# Antibody substitutions against a RidA family protein

The target is a RidA family protein from the Terrabacteria group: MAKKVIMVPTALPGVPYSPAIKAGDYIFVSGQVGHVDSQGNKLEGVEAQTKQVLDNMKRVLEAAGASMDDVVKATVFLVKAEDFSKMNEVYKTYFTRDLPARSTVIVAALARPEIVVEIEGIAYRS

The starting antibody Fv, numbered sequentially along each chain (H: heavy, L: light, with target residues unprefixed): VH: EVQLVQSGAEVKKPGESLKISCKGSGYDFTDDYIGWVRQMPGKGLEWMGDIYPEQDWIYYSEKFKVQVTISADKSISTAYLQWSSLKASDTAMYYCARVNARKTSAYDYWGQGTLVTVSS VL: DIVMTQTPLSLSVTPGQPASISCRSSQSLYYEYDEAKAHWYLQKPGQSPQLLIYENSNRFEGVPDRFSGSGSGTDFTLKISRVEAEDVGVYYCMQRYRLTVTFGQGTKVEIK

Backbone model:
């Protein structure tokens, strides 16, 4: 059984990870970050970054022939516990039916100090 | 060994159509990008656009997006650059080049170039 | 629009002497976790461009170790520790951001 790399137009070639991997009916989406928008402008704060993260995830799923409705598991990484409710208010607008299973964790840091939220996902599409 | 082999030189008149090719071998053609680069006589390199053949995804330079069409036929591992109506100002060398998307954002291997001459 | 500016545009070097070429991008750009990187190509007379240095400082396979690259942010440098006759040609820097590719205008290197 072969795995398939899912590429997106906004991904930079040559990074040591794929936007997503499709393996059978499952799609594994790399952790998405949102400190920069599609135009290259910096985004600050958990609300703006969560929106960009979830827009990026939607784009990756669409490239795989799937949608946000196909997500079965999400993992949310936050740097500050006080950002939980602000993240949730944005998150709710992207998942409205048959909500995915979710873990939400507060971590000591993300890969760059300006990143305040990262979300990875698993989608299922038979 | 990775190779990109381009179609031969072309001599054309203004208004004629043209489609030139770039055939990749020695790697999985659908895993990587192919870009097209123009070099006018005595000038530097100009990026025209890239294609990702697996998903037929194409990204054009703003300068060239209405002037040329980029396409690929992944069944024969070949990318194409085409004009519907050539102009004398299209006289140039045209290169294709590969991006190994797993390794770098650079063009690592280049075709030999296709010289296109457009004169009346 | 991103502009890559090379200096000098022309360089005449005595064989065995070092050479240095600078490339400056008009702005510093991030992609996810990293700033955009620069790449360097050599186009020898009558030949296709060939990759020398990728991701600022990595030598491509088969490239002699007299070639080195450095830099970050907006300023990037290619150095040749000892220029040889086979190094004659035009050197280009390149940067990719969100799939847009920009080349520098080129630096012609000649042997004196």
């Amino acid at each position: 059984m072969a795995k398939k790399v899912i590429m997106v137009p906004t991904a930079l070639p040559g990074v040591p990870y794929s936007p997503a991997i499709k393996a059978g009916d499952y799609i594994f989406v790399s952790g998405q970050v949102g400190h920069v928008d599609s135009q290259g402008n910096k985004l600050e704060g958990v609300e703006a970054q969560t929106k960009q993260v979830l827009d990026n995830m939607k784009r990756v799923l669409e490239a795989a022939g799937a949608s946000m409705d196909d997500v079965v598991k999400a993992t949310v990484f936050l740097v500050k516990a006080e950002d939980f409710s602000k993240m949730n208010e944005v998150y709710k607008t992207y998942f409205t039916r048959d909500l995915p299973a979710r873990s939400t964790v507060i971590v000591a840091a993300l890969a760059r100090p300006e990143i305040v939220v990262e979300i990875e996902g698993i989608a299922y599409r038979s | 060994e990775v190779q990109l082999v381009q179609s031969g030189a072309e001599v054309k008149k203004p208004g004629e159509s043209l489609k030139i090719s770039c055939k990749g071998s020695g790697y999985d053609f659908t895993d990587d990008y192919i870009g097209w680069v123009r070099q006018m006589p005595g000038k530097g390199l100009e990026w025209m656009g890239d294609i990702y053949p697996e998903q037929d995804w194409i990204y054009y330079s703003e300068k060239f997006k209405v002037q040329v069409t980029i396409s690929a036929d992944k069944s024969i591992s070949t990318a194409y650059l085409q004009w519907s109506s050539l102009k004398a100002s299209d006289t140039a060398m045209y290169y294709c080049a590969r991006v190994n998307a797993r390794k770098t954002s650079a063009y690592d291997y280049w075709g030999q170039g296709t010289l296109v001459t457009v004169s009346s | 629009d991103i502009v890559m500016t090379q200096t000098p545009l022309s360089l005449s070097v005595t064989p065995g002497q070092p050479a240095s070429i600078s490339c400056r991008s008009s702005q510093s750009l991030y992609y996810e976790y990293d700033e955009a990187k620069a790449h360097w190509y050599l186009q020898k007379p009558g030949q296709s461009p060939q990759l020398l240095i990728y991701e600022n400082s990595n030598r491509f396979e088969g490239v002699p170790d007299r070639f080195s690259g450095s830099g970050s942010g907006t300023d990037f440098t290619l150095k040749i520790s000892r220029v040889e006759a086979e190094d004659v040609g035009v050197y280009y820097c390149m940067q990719r951001y969100r799939l847009t590719v920009t080349f520098g205008q080129g630096t012609k290197v000649e042997i004196k």

All structures and effects on binding here are computational predictions, and none is measured.

## 1. L:Y33Q

Problem: Decide whether L:Y33Q, in CDR-L1, compromises binding.

Solution: It does: predicted binding weakens, and the starting design remains the incumbent. The tyrosine lies against Y17, V33, A111 and I115 and hydrogen bonds to E118. The mutant cannot be placed reliably on the target, so its contacts are unknown, but glutamine probably cannot replace a broad ring in this largely nonpolar patch.

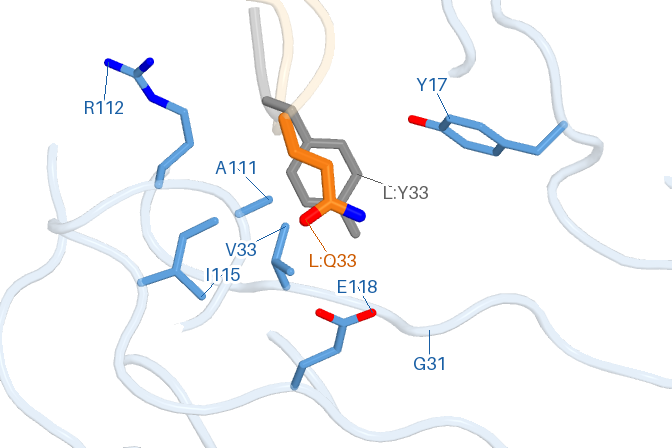
L:Y33Q near Y17, V33, A111, I115 and E118, with the old side chain gray, the new one orange and target residues blue. Throughout, dashed lines are the polar contacts of just the one model drawn; the text follows the consensus of the predictions, so the two can differ.

## 2. H:A101R

Problem: Would H:A101R, in CDR-H3, be a gain or a loss for binding?

Solution: A predicted gain, and the mutant becomes the incumbent. Alanine offers only a backbone hydrogen bond with G14. Arginine keeps it and also rests against M7 and P13, suggesting that its long side chain usefully covers nonpolar surface. Elsewhere, H:Q55 replaces H:Y33 against M7, L:Y30 gains a hydrogen bond to R112, and L:Y31 gives up T10 for V15.

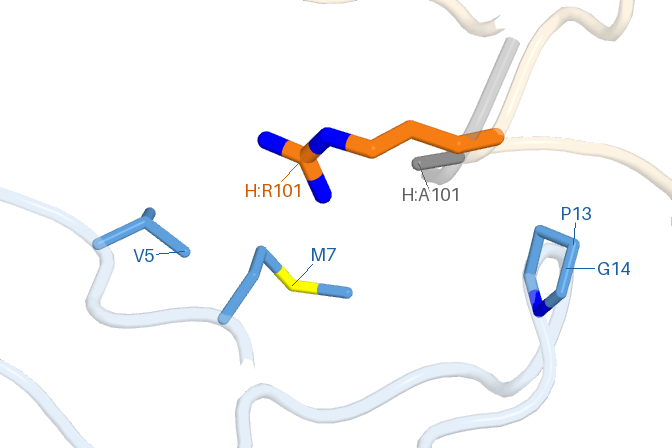
H:A101R beside M7, P13 and G14.

## 3. L:Y97F

Problem: Identify the impact of L:Y97F, in CDR-L3, on binding strength.

Solution: Predicted strength is essentially unaffected, so the incumbent stays. Tyrosine only grazes V36 and G40, while phenylalanine settles against G40. L:R98 gains contact with T10, and L:Y33 loses its packing against E118. The hydroxyl appears dispensable at this lightly engaged position.

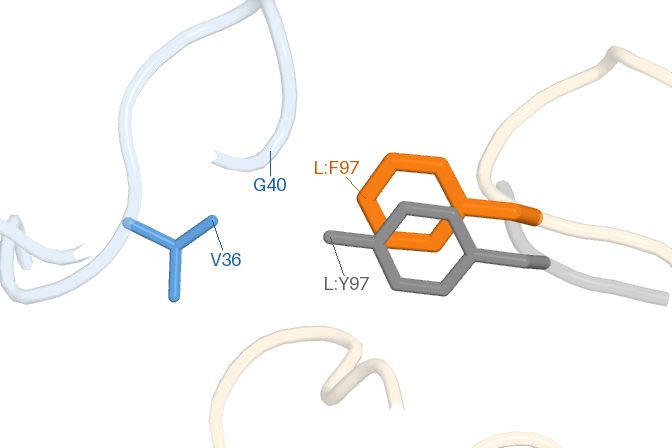
L:Y97F beside V36 and G40.

## 4. L:E32I

Problem: Does L:E32I, in CDR-L1, sacrifice binding strength?

Solution: Yes, computed strength falls, and the incumbent is kept. Isoleucine preserves glutamate's contact with V33 and its backbone hydrogen bond to H35, but neither touches nor hydrogen bonds to Y17. L:D34 bonds to Y17 instead, apparently without making up for the missing glutamate.

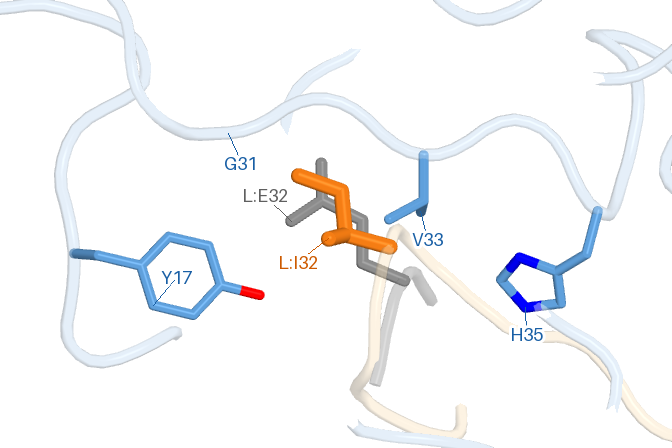
L:E32I among Y17, V33 and H35.

## 5. L:Y30M

Problem: Is L:Y30M, in CDR-L1, any cause for concern about binding?

Solution: No, it is predicted to leave binding about the same, and the incumbent stands. Methionine still leans on R112 but gives up tyrosine's hydrogen bond to it. Meanwhile, L:R98 meets T10 and bonds to its backbone. Either the bond to R112 matters little or the new contacts offset its loss.

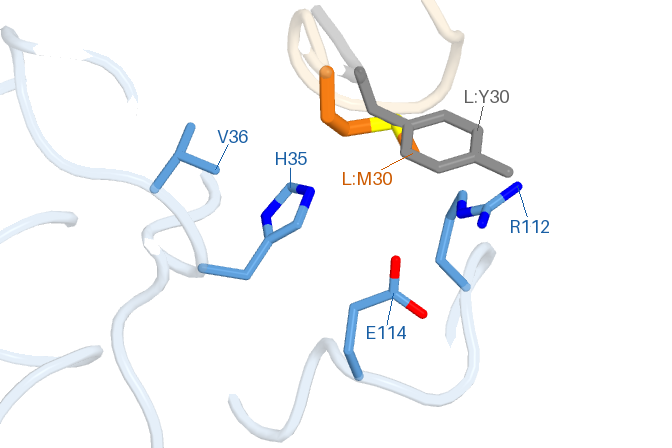
L:Y30M near H35, R112 and E114.

## 6. L:Y30Q

Problem: Is binding tighter or looser after L:Y30Q?

Solution: Neither, by prediction, so L:Y30 stays. Glutamine retains both the packing and the hydrogen bond with R112, and adds bonds to H35 and E114. Extra polar contacts may bring little because the same groups must give up bonds to water.

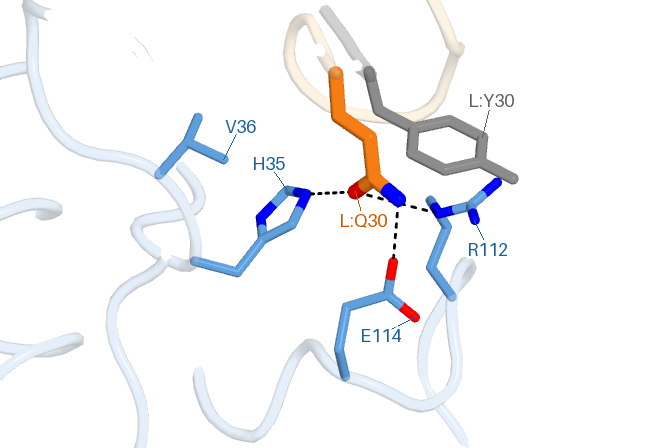
L:Y30Q near H35, R112 and E114.

## 7. L:L99Q

Problem: Decide whether L:L99Q, in CDR-L3, compromises binding.

Solution: It does not; predicted binding strengthens, and the substitution joins H:A101R in the incumbent. Leucine simply rests on P9, whereas glutamine hydrogen bonds to the backbone of P9 and A11. This loop's available backbone groups seem to suit an amide better than a hydrocarbon. Elsewhere, L:R98 bonds to the backbone of S38, while H:Q55 releases M7 and H:S105 releases L12.

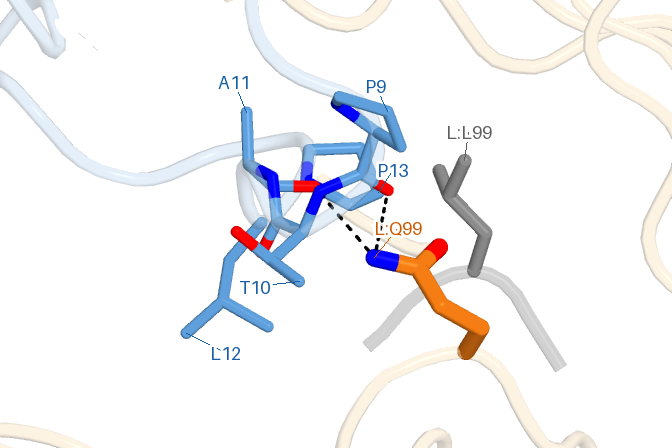
L:L99Q alongside the target stretch from P9 to P13.

## 8. H:W57F

Problem: Would H:W57F, in CDR-H2, be a gain or a loss for binding?

Solution: Neither one is predicted, and the incumbent keeps tryptophan. Phenylalanine covers the same M7, V8 and P9, so a smaller nonpolar ring appears sufficient. H:Q55 regains its packing and backbone bond with M7, and L:Y33 loses packing against E118.

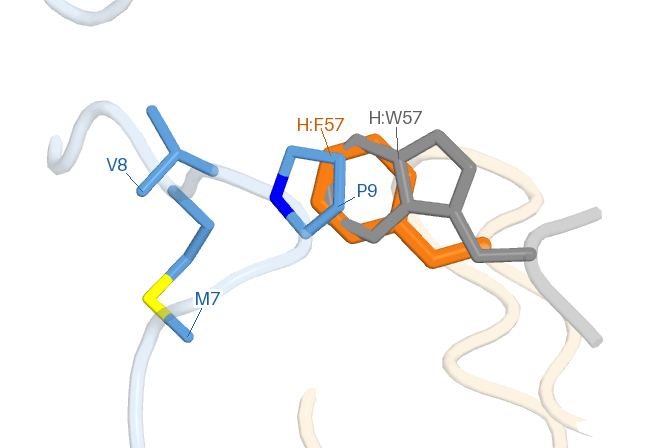
H:W57F beside M7, V8 and P9.

## 9. H:S105Y

Problem: Identify the impact of H:S105Y, in CDR-H3, on binding strength.

Solution: Predicted strength drops sharply, and the incumbent is unchanged. Serine sits against P13. No dependable bound arrangement emerges for the mutant, so the cause is uncertain, but a tyrosine ring may be too bulky for the space beside that proline.

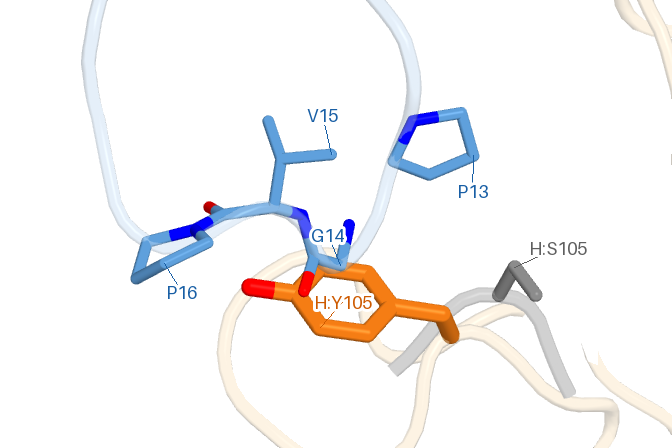
H:S105Y laid onto the earlier design's pose, near P13, G14, V15 and P16.

## 10. H:W57H

Problem: Does H:W57H sacrifice binding strength?

Solution: Yes, modelled binding weakens, so H:W57 stays. Histidine only brushes M7, V8 and P9, which tryptophan covers. H:Y59 and L:R98 lose their bonds to the backbone of P9 and S38, respectively, and H:R101 leaves M7, although H:Q55 returns to M7 and H:S105 to L12. Since phenylalanine is tolerated, histidine is probably too small or too polar for this stretch.

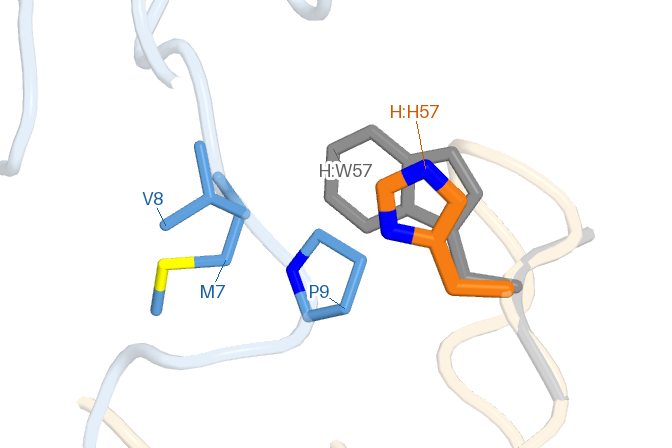
H:W57H near M7, V8 and P9, with the old binder laid onto the new pose.

## 11. H:R101L

Problem: Is H:R101L any cause for concern about binding?

Solution: Yes, binding is predicted to worsen greatly, and the incumbent keeps arginine. That residue spans M7 and P13 while its backbone bonds with G14; the mutant's placement is too uncertain to compare. Alanine supports the G14 bond and arginine improves on alanine, so hydrophobicity alone seems not to be the requirement. Leucine's branched shape may fit poorly where a short or slender side chain is accepted.

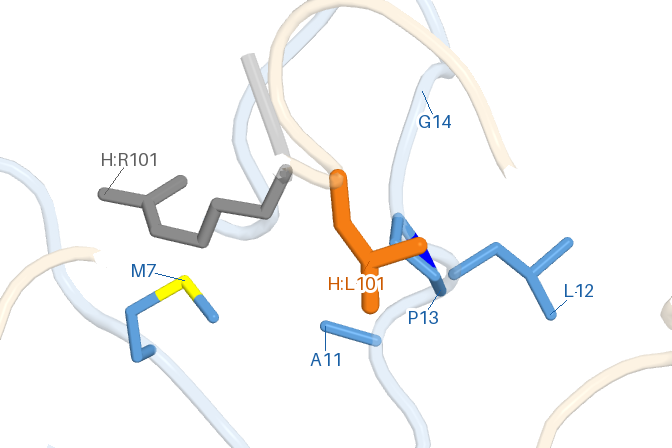
H:R101L laid onto the earlier design's pose, near M7, P13 and G14.

## 12. H:Y52D

Problem: Is binding tighter or looser after H:Y52D, in CDR-H2?

Solution: Much looser, by prediction, and the incumbent stands. Tyrosine presses against M7, whereas aspartate makes no lasting contact with the target, and H:R101 also loses M7. Aromatic rings pair well with methionine, and a short, charged side chain likely leaves it poorly covered.

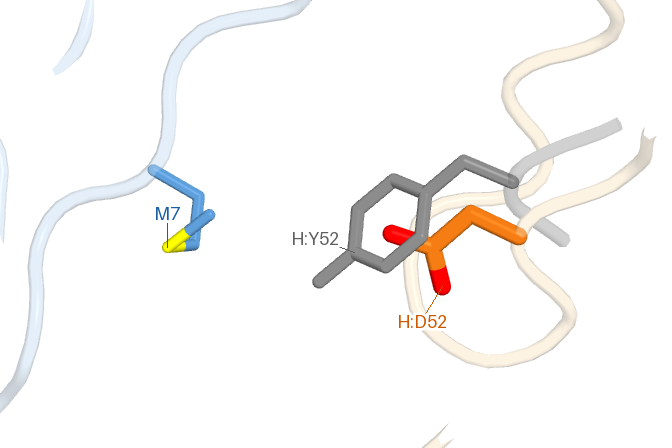
H:Y52D beside M7.

## 13. L:Y31V

Problem: Decide whether L:Y31V, in CDR-L1, compromises binding.

Solution: It does not; computed binding strengthens, and the mutant becomes the incumbent. Valine touches L12 and V36 just as tyrosine does, so the differences lie elsewhere. L:L29 now meets V36 and K42, and the backbone of L:Y30 bonds to H35, although H:V99 loses P13. The smaller side chain plausibly lets CDR-L1 settle closer to the target.

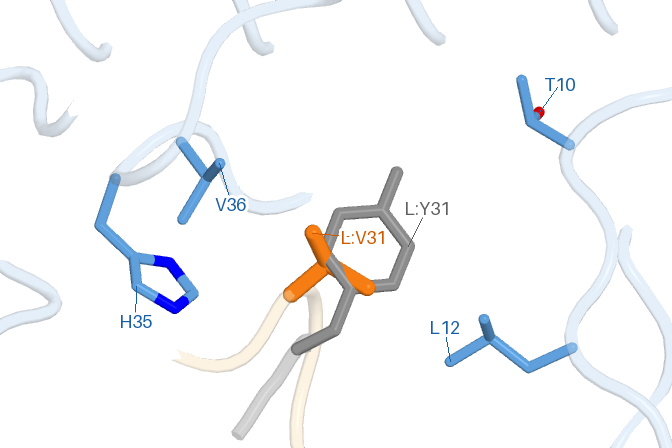
L:Y31V among T10, L12, H35 and V36.

## 14. L:E32Q

Problem: Would L:E32Q be a gain or a loss for binding?

Solution: A predicted loss, so the incumbent keeps glutamate. Glutamine retains the backbone bond to H35, but trades L12 for V33 and loses the hydrogen bond to Y17. L:D34 takes over that bond and touches V15, and L:Y33 reaches R112. However, L:L29 leaves V36 and K42, and L:Y30 loses its bond to H35. Since both isoleucine and the similarly shaped glutamine fall short, the carboxylate itself probably matters.

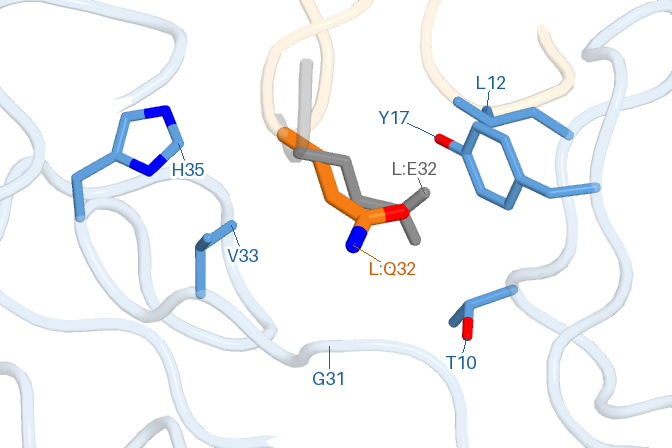
L:E32Q among L12, Y17, V33 and H35.

## What the predictions favor

The best design carries H:A101R, L:L99Q and L:Y31V, and is predicted to bind far better than the start, with a confidently modelled interface: VH: EVQLVQSGAEVKKPGESLKISCKGSGYDFTDDYIGWVRQMPGKGLEWMGDIYPEQDWIYYSEKFKVQVTISADKSISTAYLQWSSLKASDTAMYYCARVNRRKTSAYDYWGQGTLVTVSS VL: DIVMTQTPLSLSVTPGQPASISCRSSQSLYVEYDEAKAHWYLQKPGQSPQLLIYENSNRFEGVPDRFSGSGSGTDFTLKISRVEAEDVGVYYCMQRYRQTVTFGQGTKVEIK

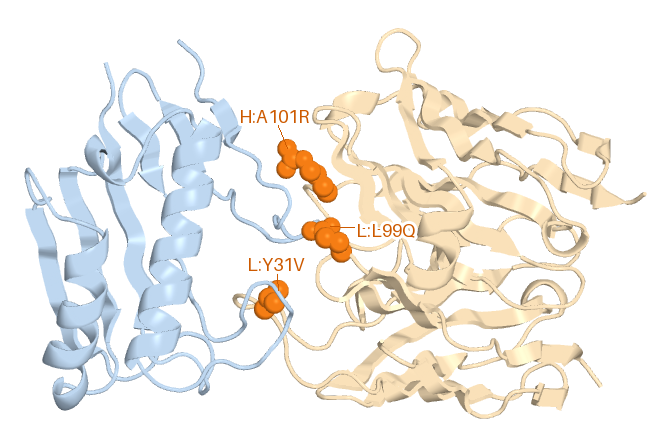
The final complex, with the target pale blue, the binder pale orange and the side chains changed by H:A101R, L:L99Q and L:Y31V as orange spheres.

Along the target loop from M7 to G14, the predictions favor nonpolar cover combined with backbone hydrogen bonds. That means tyrosine at H:52 against M7, tryptophan or phenylalanine at H:57 over M7 to P9, arginine at H:101 across M7 and P13, and a small residue such as serine at H:105. Glutamine at L:99 supplies a polar partner for the backbone of P9 and A11.

Around Y17 and H35, they favor a compact valine at L:31, glutamate at L:32 to bond with Y17, and tyrosine at L:33 to cover the nonpolar patch and reach E118. Other positions are more forgiving: L:30 accepts methionine or glutamine, and L:97 accepts phenylalanine.

They argue against smaller polar replacements for the rings at L:33, H:52 and H:57, a bulky ring at H:105, leucine at H:101, and removal of the charge at L:32.